Q: Which surface of the target does this binder cover, and what are the two starting sequences?
Target, a fibronectin type-III domain-containing protein from Macrostomum lignano: MADSTNRQSAPTEALAEQLRIKELIPIGKPDSILLSWIRPSHVLPDKYIITYGAHVAKERVAGEIPGNRDTFQIINLKPNTRYFICITALKGNLHFETLVEARTRGSKGLSLFVAVKSFITSTKLVY
Starting binder, a 64-residue minibinder: EDEEEDEDILYFLKNHSKRAVIRVIRNLREREEDEFADRLEEMVKEYFGITYDEFEELFEELEQ

Structure prediction before any mutation:
Amino acid sequence: MADSTNRQSAPTEALAEQLRIKELIPIGKPDSILLSWIRPSHVLPDKYIITYGAHVAKERVAGEIPGNRDTFQIINLKPNTRYFICITALKGNLHFETLVEARTRGSKGLSLFVAVKSFITSTKLVY
Amino acid sequence: EDEEEDEDILYFLKNHSKRAVIRVIRNLREREEDEFADRLEEMVKEYFGITYDEFEELFEELEQ
């Protein structure tokens, strides 16, 4: 039985999967969201790009940080507001996107409230 | 008053590993968010049923 079809699909996805961050945890405060994650196990990304928006995750760029980091804080957010957030890990021509939904807390009170929702992963091989 | 926050924290603790949550605590302390870090640390110890010594061991492992 030939597995050439799996080899064609699996190698590209397997390479991009090496960039997967794990256990992404957003922590909401009234005006910021602190992101924490576990870096990829076997590959050091060149960098991460963090984007966010109230409607789509790529409306604004929050930052671009080195691949050895495992945290980032998005600031100047509106209180009690849902945001979509995307962390894109990049290495060479490969990338891995992790999407989360999180909510800032209300304008008063002490809060560590975060809603962790489903994330969407994608791979893109840029030639 | 804090019921909604406690439920969200419990959901959060239920869906993540001890190491992931302790990493959040470290990150909060590095940003001088000690009040939040203290509260989360207290809940983590209670939820996972870990001692101060166990917490310190796990926390030190992150620094490596």

A: It covers a greasy strand patch with charged edges. Target Ile25, Ile27 and Leu34 form the oily part, while target Glu23, Lys29 and Asp70 supply charge around it. Binder helix 2 lies across much of this patch: Val24 and Leu28 cover the oily residues, and Arg23 and Arg26 pair with target Asp70. Phe12 on helix 1 and Phe36 on helix 3 add aromatic bulk, and Glu33 pairs with target Lys29. Every structure and outcome discussed here is a model's prediction, and no experiment has tested any of them.

Q: The first step combines E1S, R19K and L62V. What happens?

A: The triple mutant outperforms the starting design in silico and becomes the parent sequence. None of the three positions, at the chain start, on helix 2 and on helix 4, has a steady target contact before or after. The contacts therefore don't explain the gain, and it can't be assigned to any one mutation.

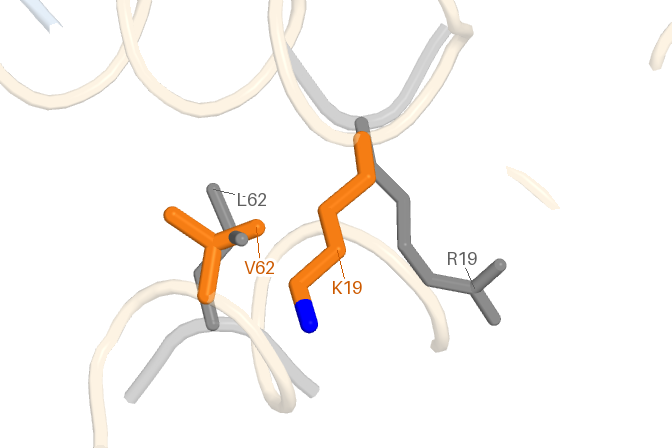
Close-up of R19K and L62V, with the old side chains gray and the new ones orange; no target residue is close enough to be drawn. Each close-up shows one of several predicted models, with close polar atoms joined by dashes; the text counts only contacts that most of the models share.

Q: Next come A20H, N27M and E33Q. How do they fare?

A: Predicted binding is far weaker, so the parent sequence stays. In the parent, Ala20 sits against target Glu23, Asn27 hydrogen-bonds to target Ser36, and Glu33 forms a salt bridge with target Lys29. The model finds no trustworthy placement for the mutant, so its new contacts can't be read. One likely factor is that neutral Gln33 can't form a salt bridge with the lysine.

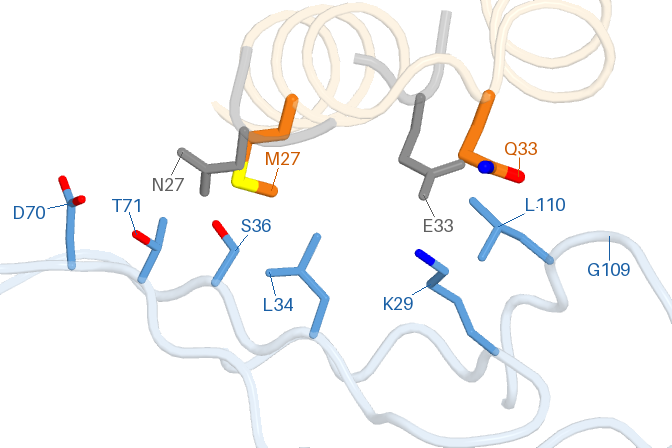
Close-up of N27M and E33Q, with target Lys29, Leu34, Ser36, Asp70, Thr71, Gly109 and Leu110.

Q: What about E5V with R26K?

A: This pair falls far behind the parent sequence in the prediction and is dropped. Glu5 on helix 1 rests against target Ser111, and Arg26 on helix 2 forms a salt bridge with target Asp70. Lys26 keeps the positive charge, so charge alone doesn't explain a loss this large. With no reliable pose, the contacts don't settle the cause.

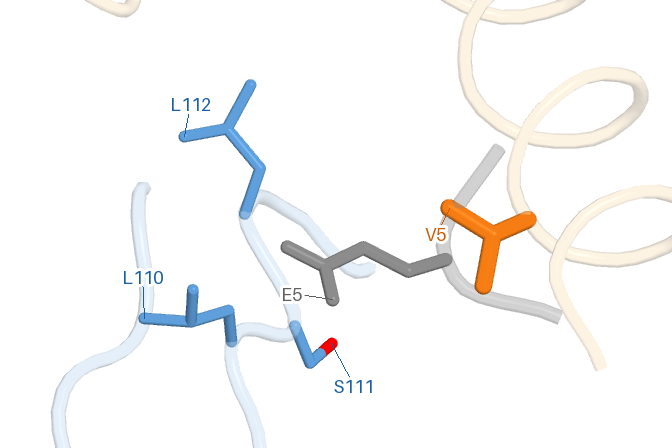
Close-up of E5V, laid onto the earlier design's pose, with target Leu110, Ser111 and Leu112.

Q: S17A, R23Y and L28F are next. What is the outcome?

A: The mutant strongly underperforms in silico, and the parent sequence is kept. Ser17 hydrogen-bonds to target Glu23 through both its backbone and its side chain, Arg23 pairs with target Asp70, and Leu28 covers target Leu34. Ala17 and Tyr23 probably cost a side-chain hydrogen bond and a salt bridge. The binding position is too uncertain to show what replaces them, or which mutation matters most.

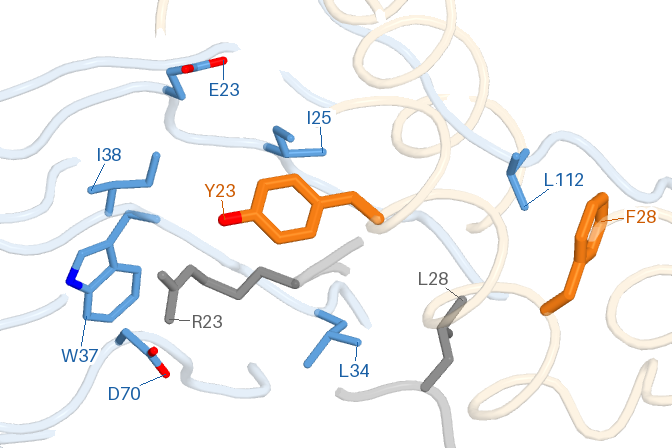
Close-up of R23Y and L28F, laid onto the earlier design's pose, with target Glu23, Ile25, Leu34, Trp37, Ile38, Asp70 and Leu112.

Q: Now Y11F and A20L, one on helix 1 and one on helix 2?

A: They are expected to reduce affinity greatly, and neither is carried forward. Tyr11 makes only slight contact with target Val116, whereas Ala20 sits directly against target Glu23. Leu20 is bulkier and may crowd that spot, though the model offers no dependable pose to confirm it.

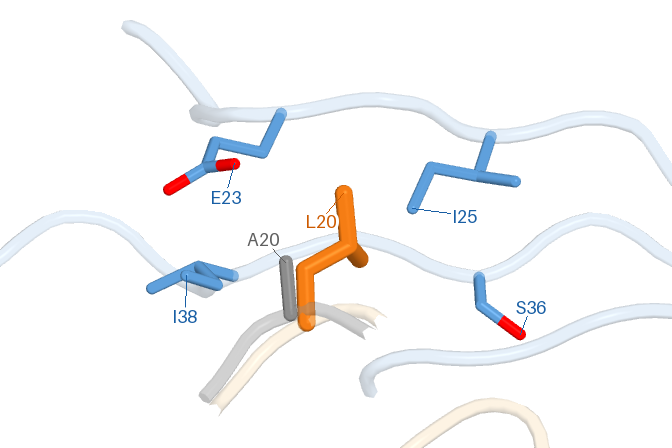
Close-up of A20L, laid onto the earlier design's pose, with target Glu23, Ile25, Ser36 and Ile38.

Q: Y11F returns, this time with S17D and R26L. Does the prediction favor it?

A: No, predicted binding is much weaker than for the parent sequence, which stands. Ser17 is hydrogen-bonded to target Glu23, and Arg26 is paired with target Asp70. Both new residues look electrostatically poor: Asp17 brings a negative charge toward a glutamate, and Leu26 has no charge to offer the aspartate. The share of each can't be separated, and the mutant's own contacts are unresolved.

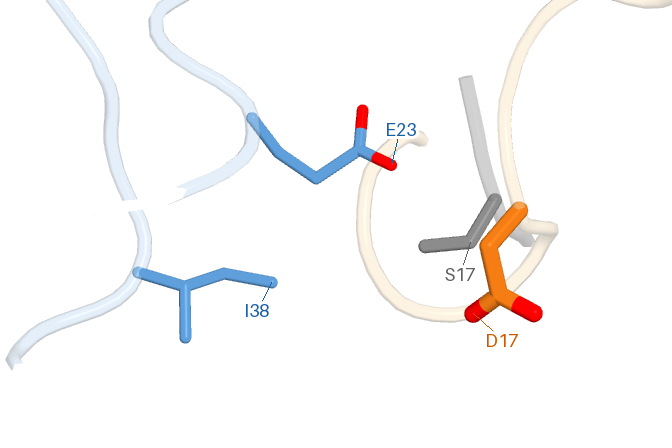
Close-up of S17D, with target Glu23 and Ile38.

Q: How does the combination of A20V, R23K and L40N do?

A: It comes out far behind the parent sequence and is set aside. Ala20 touches target Glu23, Arg23 pairs with target Asp70, and Leu40 on helix 3 only grazes target Leu112. Lys23 retains the positive charge, so attention falls on the larger Val20 and the polar Asn40. That remains a guess, since no credible pose emerges.

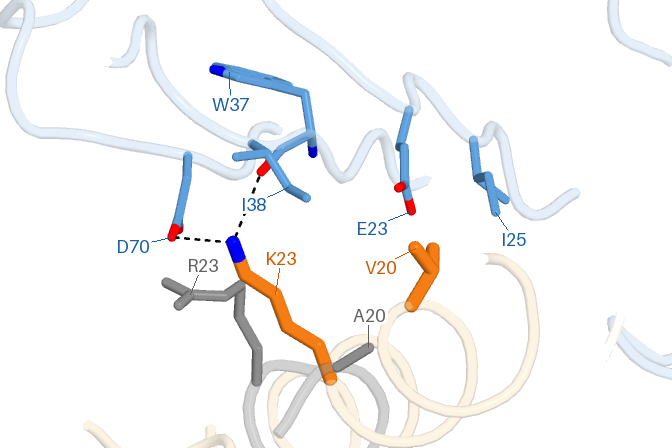
Close-up of A20V and R23K, with target Glu23, Ile25, Trp37, Ile38 and Asp70.

Q: What do H16L, A20Q and V24I do together?

A: The trio is expected to reduce affinity sharply, leaving the parent sequence unchanged. His16 hydrogen-bonds to target Glu23 and lies against target Ile25, Ala20 touches the same glutamate, and Val24 covers target Ile25 and Ile27. Leu16 can't make its predecessor's side-chain hydrogen bond, which may contribute. The new interface itself can't be read with confidence.

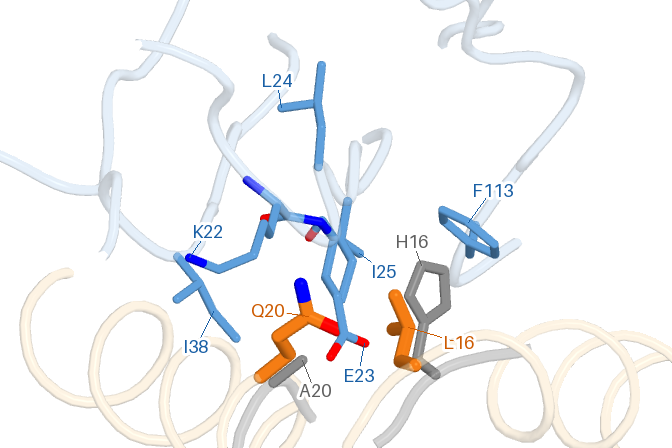
Close-up of H16L and A20Q, laid onto the earlier design's pose, with target Lys22, Glu23, Leu24, Ile25, Ile38 and Phe113.

Q: The next step is R23I with T51S. Where does that lead?

A: The double mutant comes out ahead in the prediction and becomes the new parent sequence. Arg23 gives up its salt bridge with target Asp70, and Ile23 lightly touches target Ser36, Trp37, Ile38 and Asp70. A greasy side chain plausibly suits the tryptophan and isoleucine there. The binder also shifts: Ala20 now meets target Ile38, while Leu28 and Glu33 reach target Phe113. Position 51 has no steady target contact either way, but the two mutations aren't tested apart.

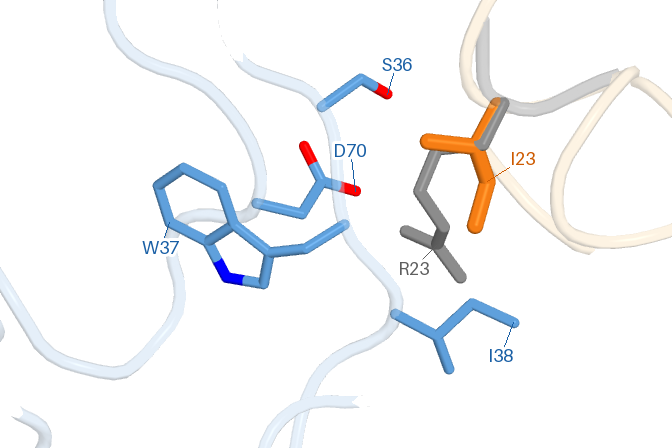
Close-up of R23I, with the old binder laid onto the new pose, and target Ser36, Trp37, Ile38 and Asp70.

Q: From that parent, what do A20M and I25V do, both in the binder's helix 2?

A: Predicted binding is weaker, so the parent sequence remains. Met20 touches more of the target than Ala20 did, adding Ile25, Ser36 and Trp37 to Glu23 and Ile38. Yet the pose moves, and binder Val24 loses target Ile25 and Ile27. The longer side chain may be gaining contacts at its neighbor's expense. Binder residue 25 has no steady target contact before or after.

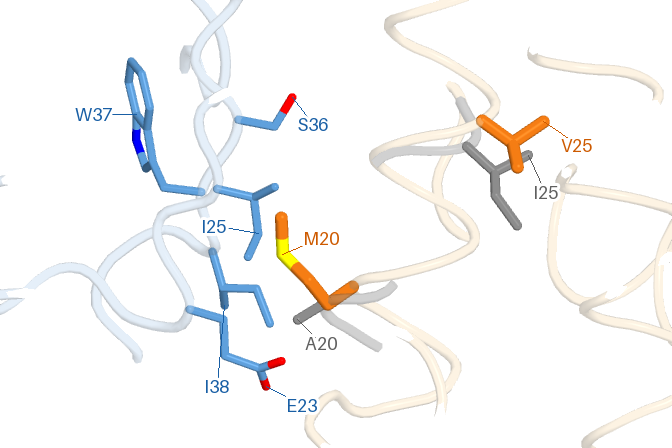
Close-up of A20M and I25V, with target Glu23, Ile25, Ser36, Trp37 and Ile38.

Q: D8G, I23V and F36Y: better or worse?

A: Worse: the set underperforms the parent sequence in silico. Phe36 leaves target Phe113, and Tyr36 only brushes target His55, Val56 and Ala57. Gly8 grazes two of those same residues, while Val23 moves to target Phe119. With the binder displaced, Arg26 loses its salt bridge with target Asp70, a plausible cost in charge pairing. No single mutation can be blamed.

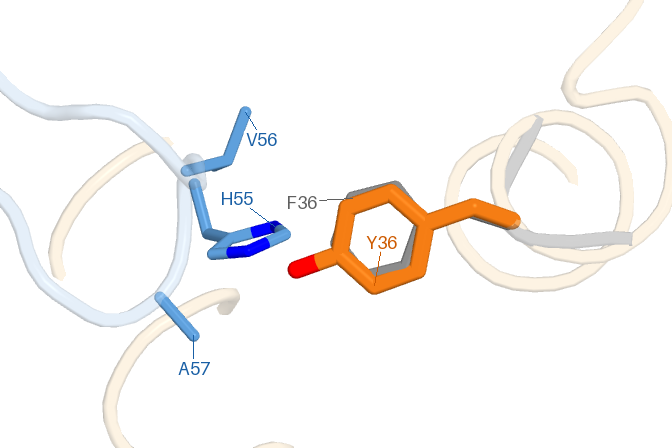
Close-up of F36Y, with the old binder laid onto the new pose, and target His55, Val56 and Ala57.

Q: And V24T with E33R?

A: The pair is expected to reduce affinity, so it isn't carried forward. Val24 covers target Ile25 and Ile27, but Thr24 touches them only lightly. Glu33 pairs with target Lys29, whereas Arg33 would repel it, a likely part of the problem. New contacts do appear, including a hydrogen bond from Asn27 to target Asp70, but they don't make up the difference.

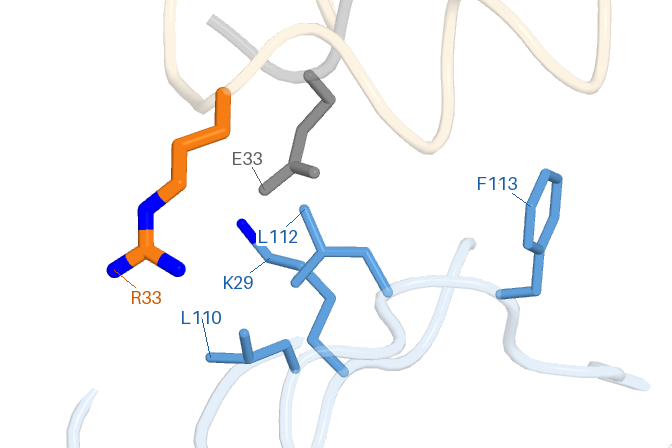
Close-up of E33R, with target Lys29, Leu110, Leu112 and Phe113.

Q: F12I and F36L both replace an aromatic residue with an aliphatic one. What follows?

A: Predicted binding is far stronger, and this double mutant becomes the parent sequence. Ile12 keeps target Ile25 and adds target Leu112, a reasonable match between greasy side chains. Leu36 has no steady target contact, where Phe36 had met target Phe113. As the pose shifts, Asn27 gains a hydrogen bond to target Thr71, and Glu33 settles against target Lys29. The gain belongs to the pair, as neither is tested alone.

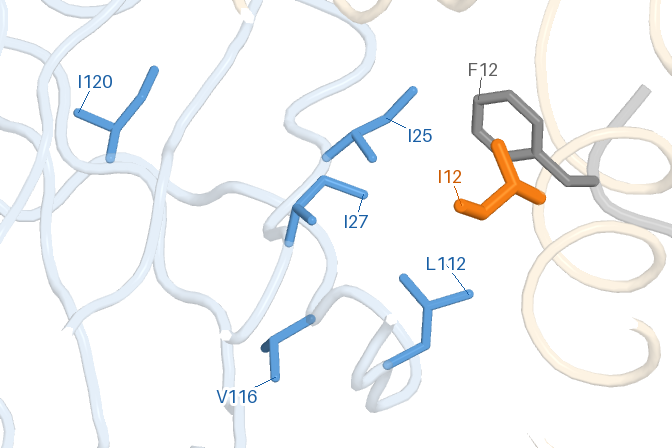
Close-up of F12I, with target Ile25, Ile27, Leu112, Val116 and Ile120.

Q: On this parent, what happens with A20M and R31E?

A: They fall far behind in the prediction, and the parent sequence holds. Met20 again spreads over target Glu23, Ile25, Ser36, Trp37 and Ile38, while Val24 loses target Ile25 and Ile27. Glu31 still touches target Leu34 and Gln73 but lacks Arg31's hydrogen bond to the glutamine. Met20's size may be what disturbs its neighbor, though this pair alone can't prove it.

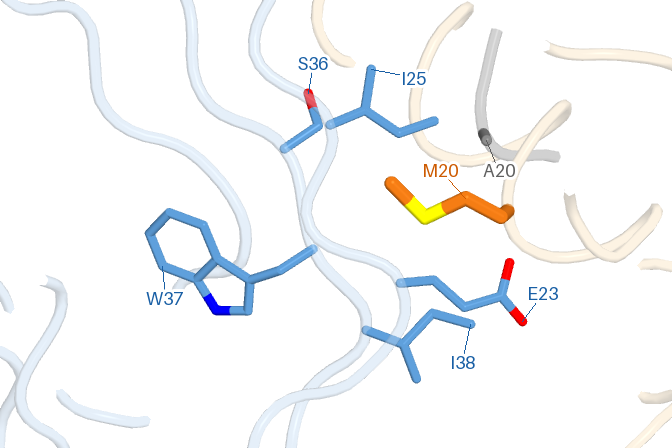
Close-up of A20M, with target Glu23, Ile25, Ser36, Trp37 and Ile38.

Q: What if R31E comes with E63S instead?

A: The prediction is about level with the parent sequence, which is retained. Glu31 keeps target Leu34 but loses target Gln73, including the hydrogen bond. Position 63, on helix 4, has no steady target contact. That bond therefore seems to matter little, and the previous large loss points more toward Met20.

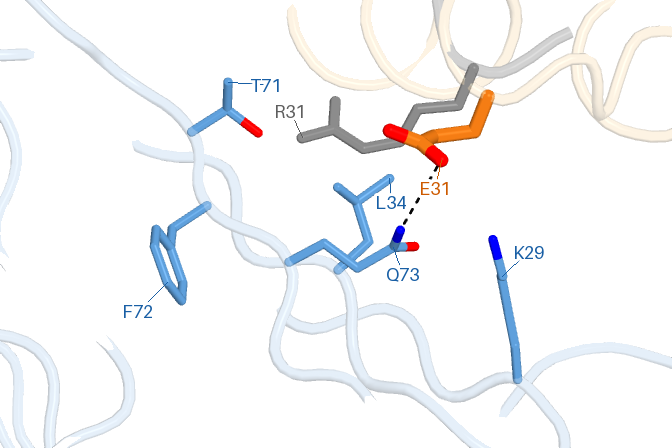
Close-up of R31E, with target Lys29, Leu34, Thr71, Phe72 and Gln73.

Q: How about I23N and E33Q?

A: Predicted binding is weaker, and the parent sequence stays. Asn23 looks busy: its side chain hydrogen-bonds to the backbone of target Trp37 and to target Asp70, and it lies against target Ile38. But Gln33 keeps only a hydrogen bond to target Lys29, and Asn27 loses its bond to target Thr71. Losing the charge pairing at Lys29 may outweigh the additions.

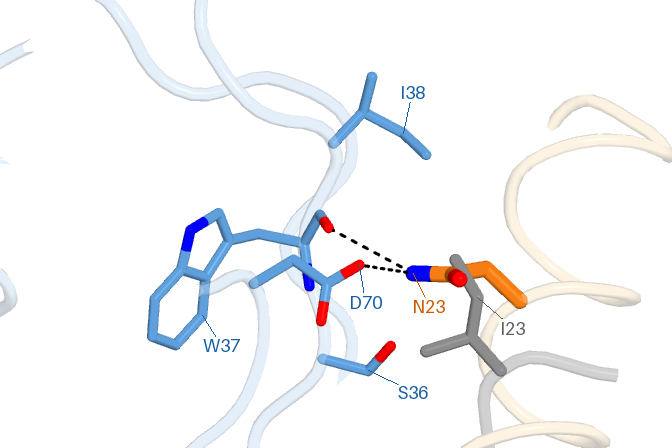
Close-up of I23N, with target Ser36, Trp37, Ile38 and Asp70.

Q: Then D8Q with L28N?

A: This pair strongly underperforms in silico and is rejected. Asp8 forms a salt bridge with target Arg105 and touches target Leu112, but neutral Gln8 holds no steady contact. Leu28 covers target Leu34, while polar Asn28 only skims it and target Ile27. Both changes plausibly hurt, and their shares are unknown.

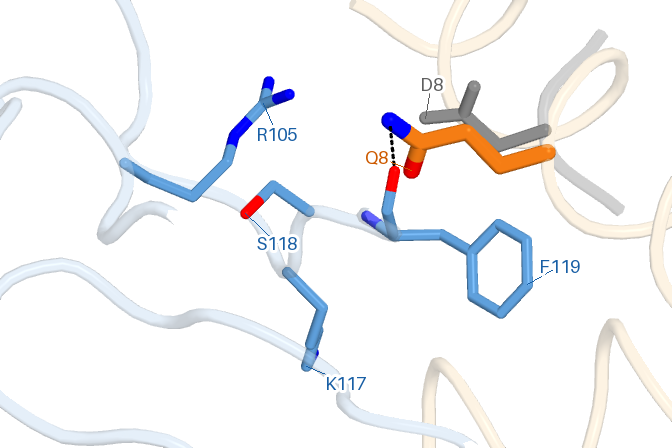
Close-up of D8Q, with the old binder laid onto the new pose, and target Arg105, Lys117, Ser118 and Phe119.

Q: And A20M, R31E and D53E together?

A: The triple mutant is expected to reduce affinity greatly, so the parent sequence is unchanged. Met20 gathers contacts from target Glu23 and Leu24 through to Ile38, and Leu28 gains target Ile27, but Val24 loses that isoleucine. Position 53 has no steady target contact. Once more, the bulk of Met20 is the likeliest source of trouble.

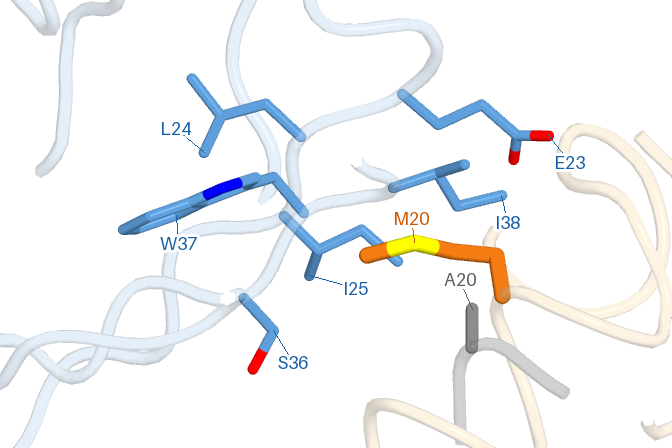
Close-up of A20M, with target Glu23, Leu24, Ile25, Ser36, Trp37 and Ile38.

Q: That was the last step. Which sequence stands as the best?

A: It is the parent sequence set by F12I and F36L, which also carries E1S, R19K, R23I, T51S and L62V. Its predicted binding is far stronger than the starting design's, and the model is confident of its interface.
Final binder: SDEEEDEDILYILKNHSKKAVIIVIRNLREREEDELADRLEEMVKEYFGISYDEFEELFEEVEQ

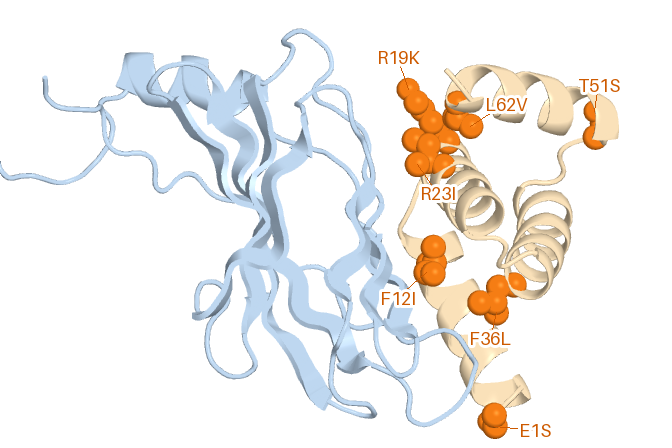
The whole final complex, with the target pale blue, the binder pale orange and the side chains that differ from the start shown as orange spheres.

Q: What, then, does this target want from a binder?

A: The predictions favor compact, greasy side chains over the oily strands. Val24 covers target Ile25 and Ile27, Leu28 covers Leu34, and Ile12 bridges Ile25 and Leu112. Position 20 looks best small: His, Leu, Val, Gln and Met all come out behind, always with companions, and Met does so despite touching more of the target. Position 23 does well as Ile, while Tyr, Lys, Val and Asn all appear in weaker combinations.

Around that core, charge should be matched. The predictions favor a negative residue at 33 for target Lys29, since both Gln and Arg there accompany losses. They also favor Asp8 for target Arg105 and Arg26 for target Asp70. His16 and Ser17 are worth keeping for their hydrogen bonds to target Glu23, and Asn27 for those to Ser36 and Thr71. Position 31 seems more tolerant.

What to avoid is bulk at 20, polar residues in place of Val24 or Leu28, and lost or reversed charge at 33. Most of these lessons come from mutations made together, so they are leads rather than rules, and a longer list of contacts doesn't guarantee a better prediction.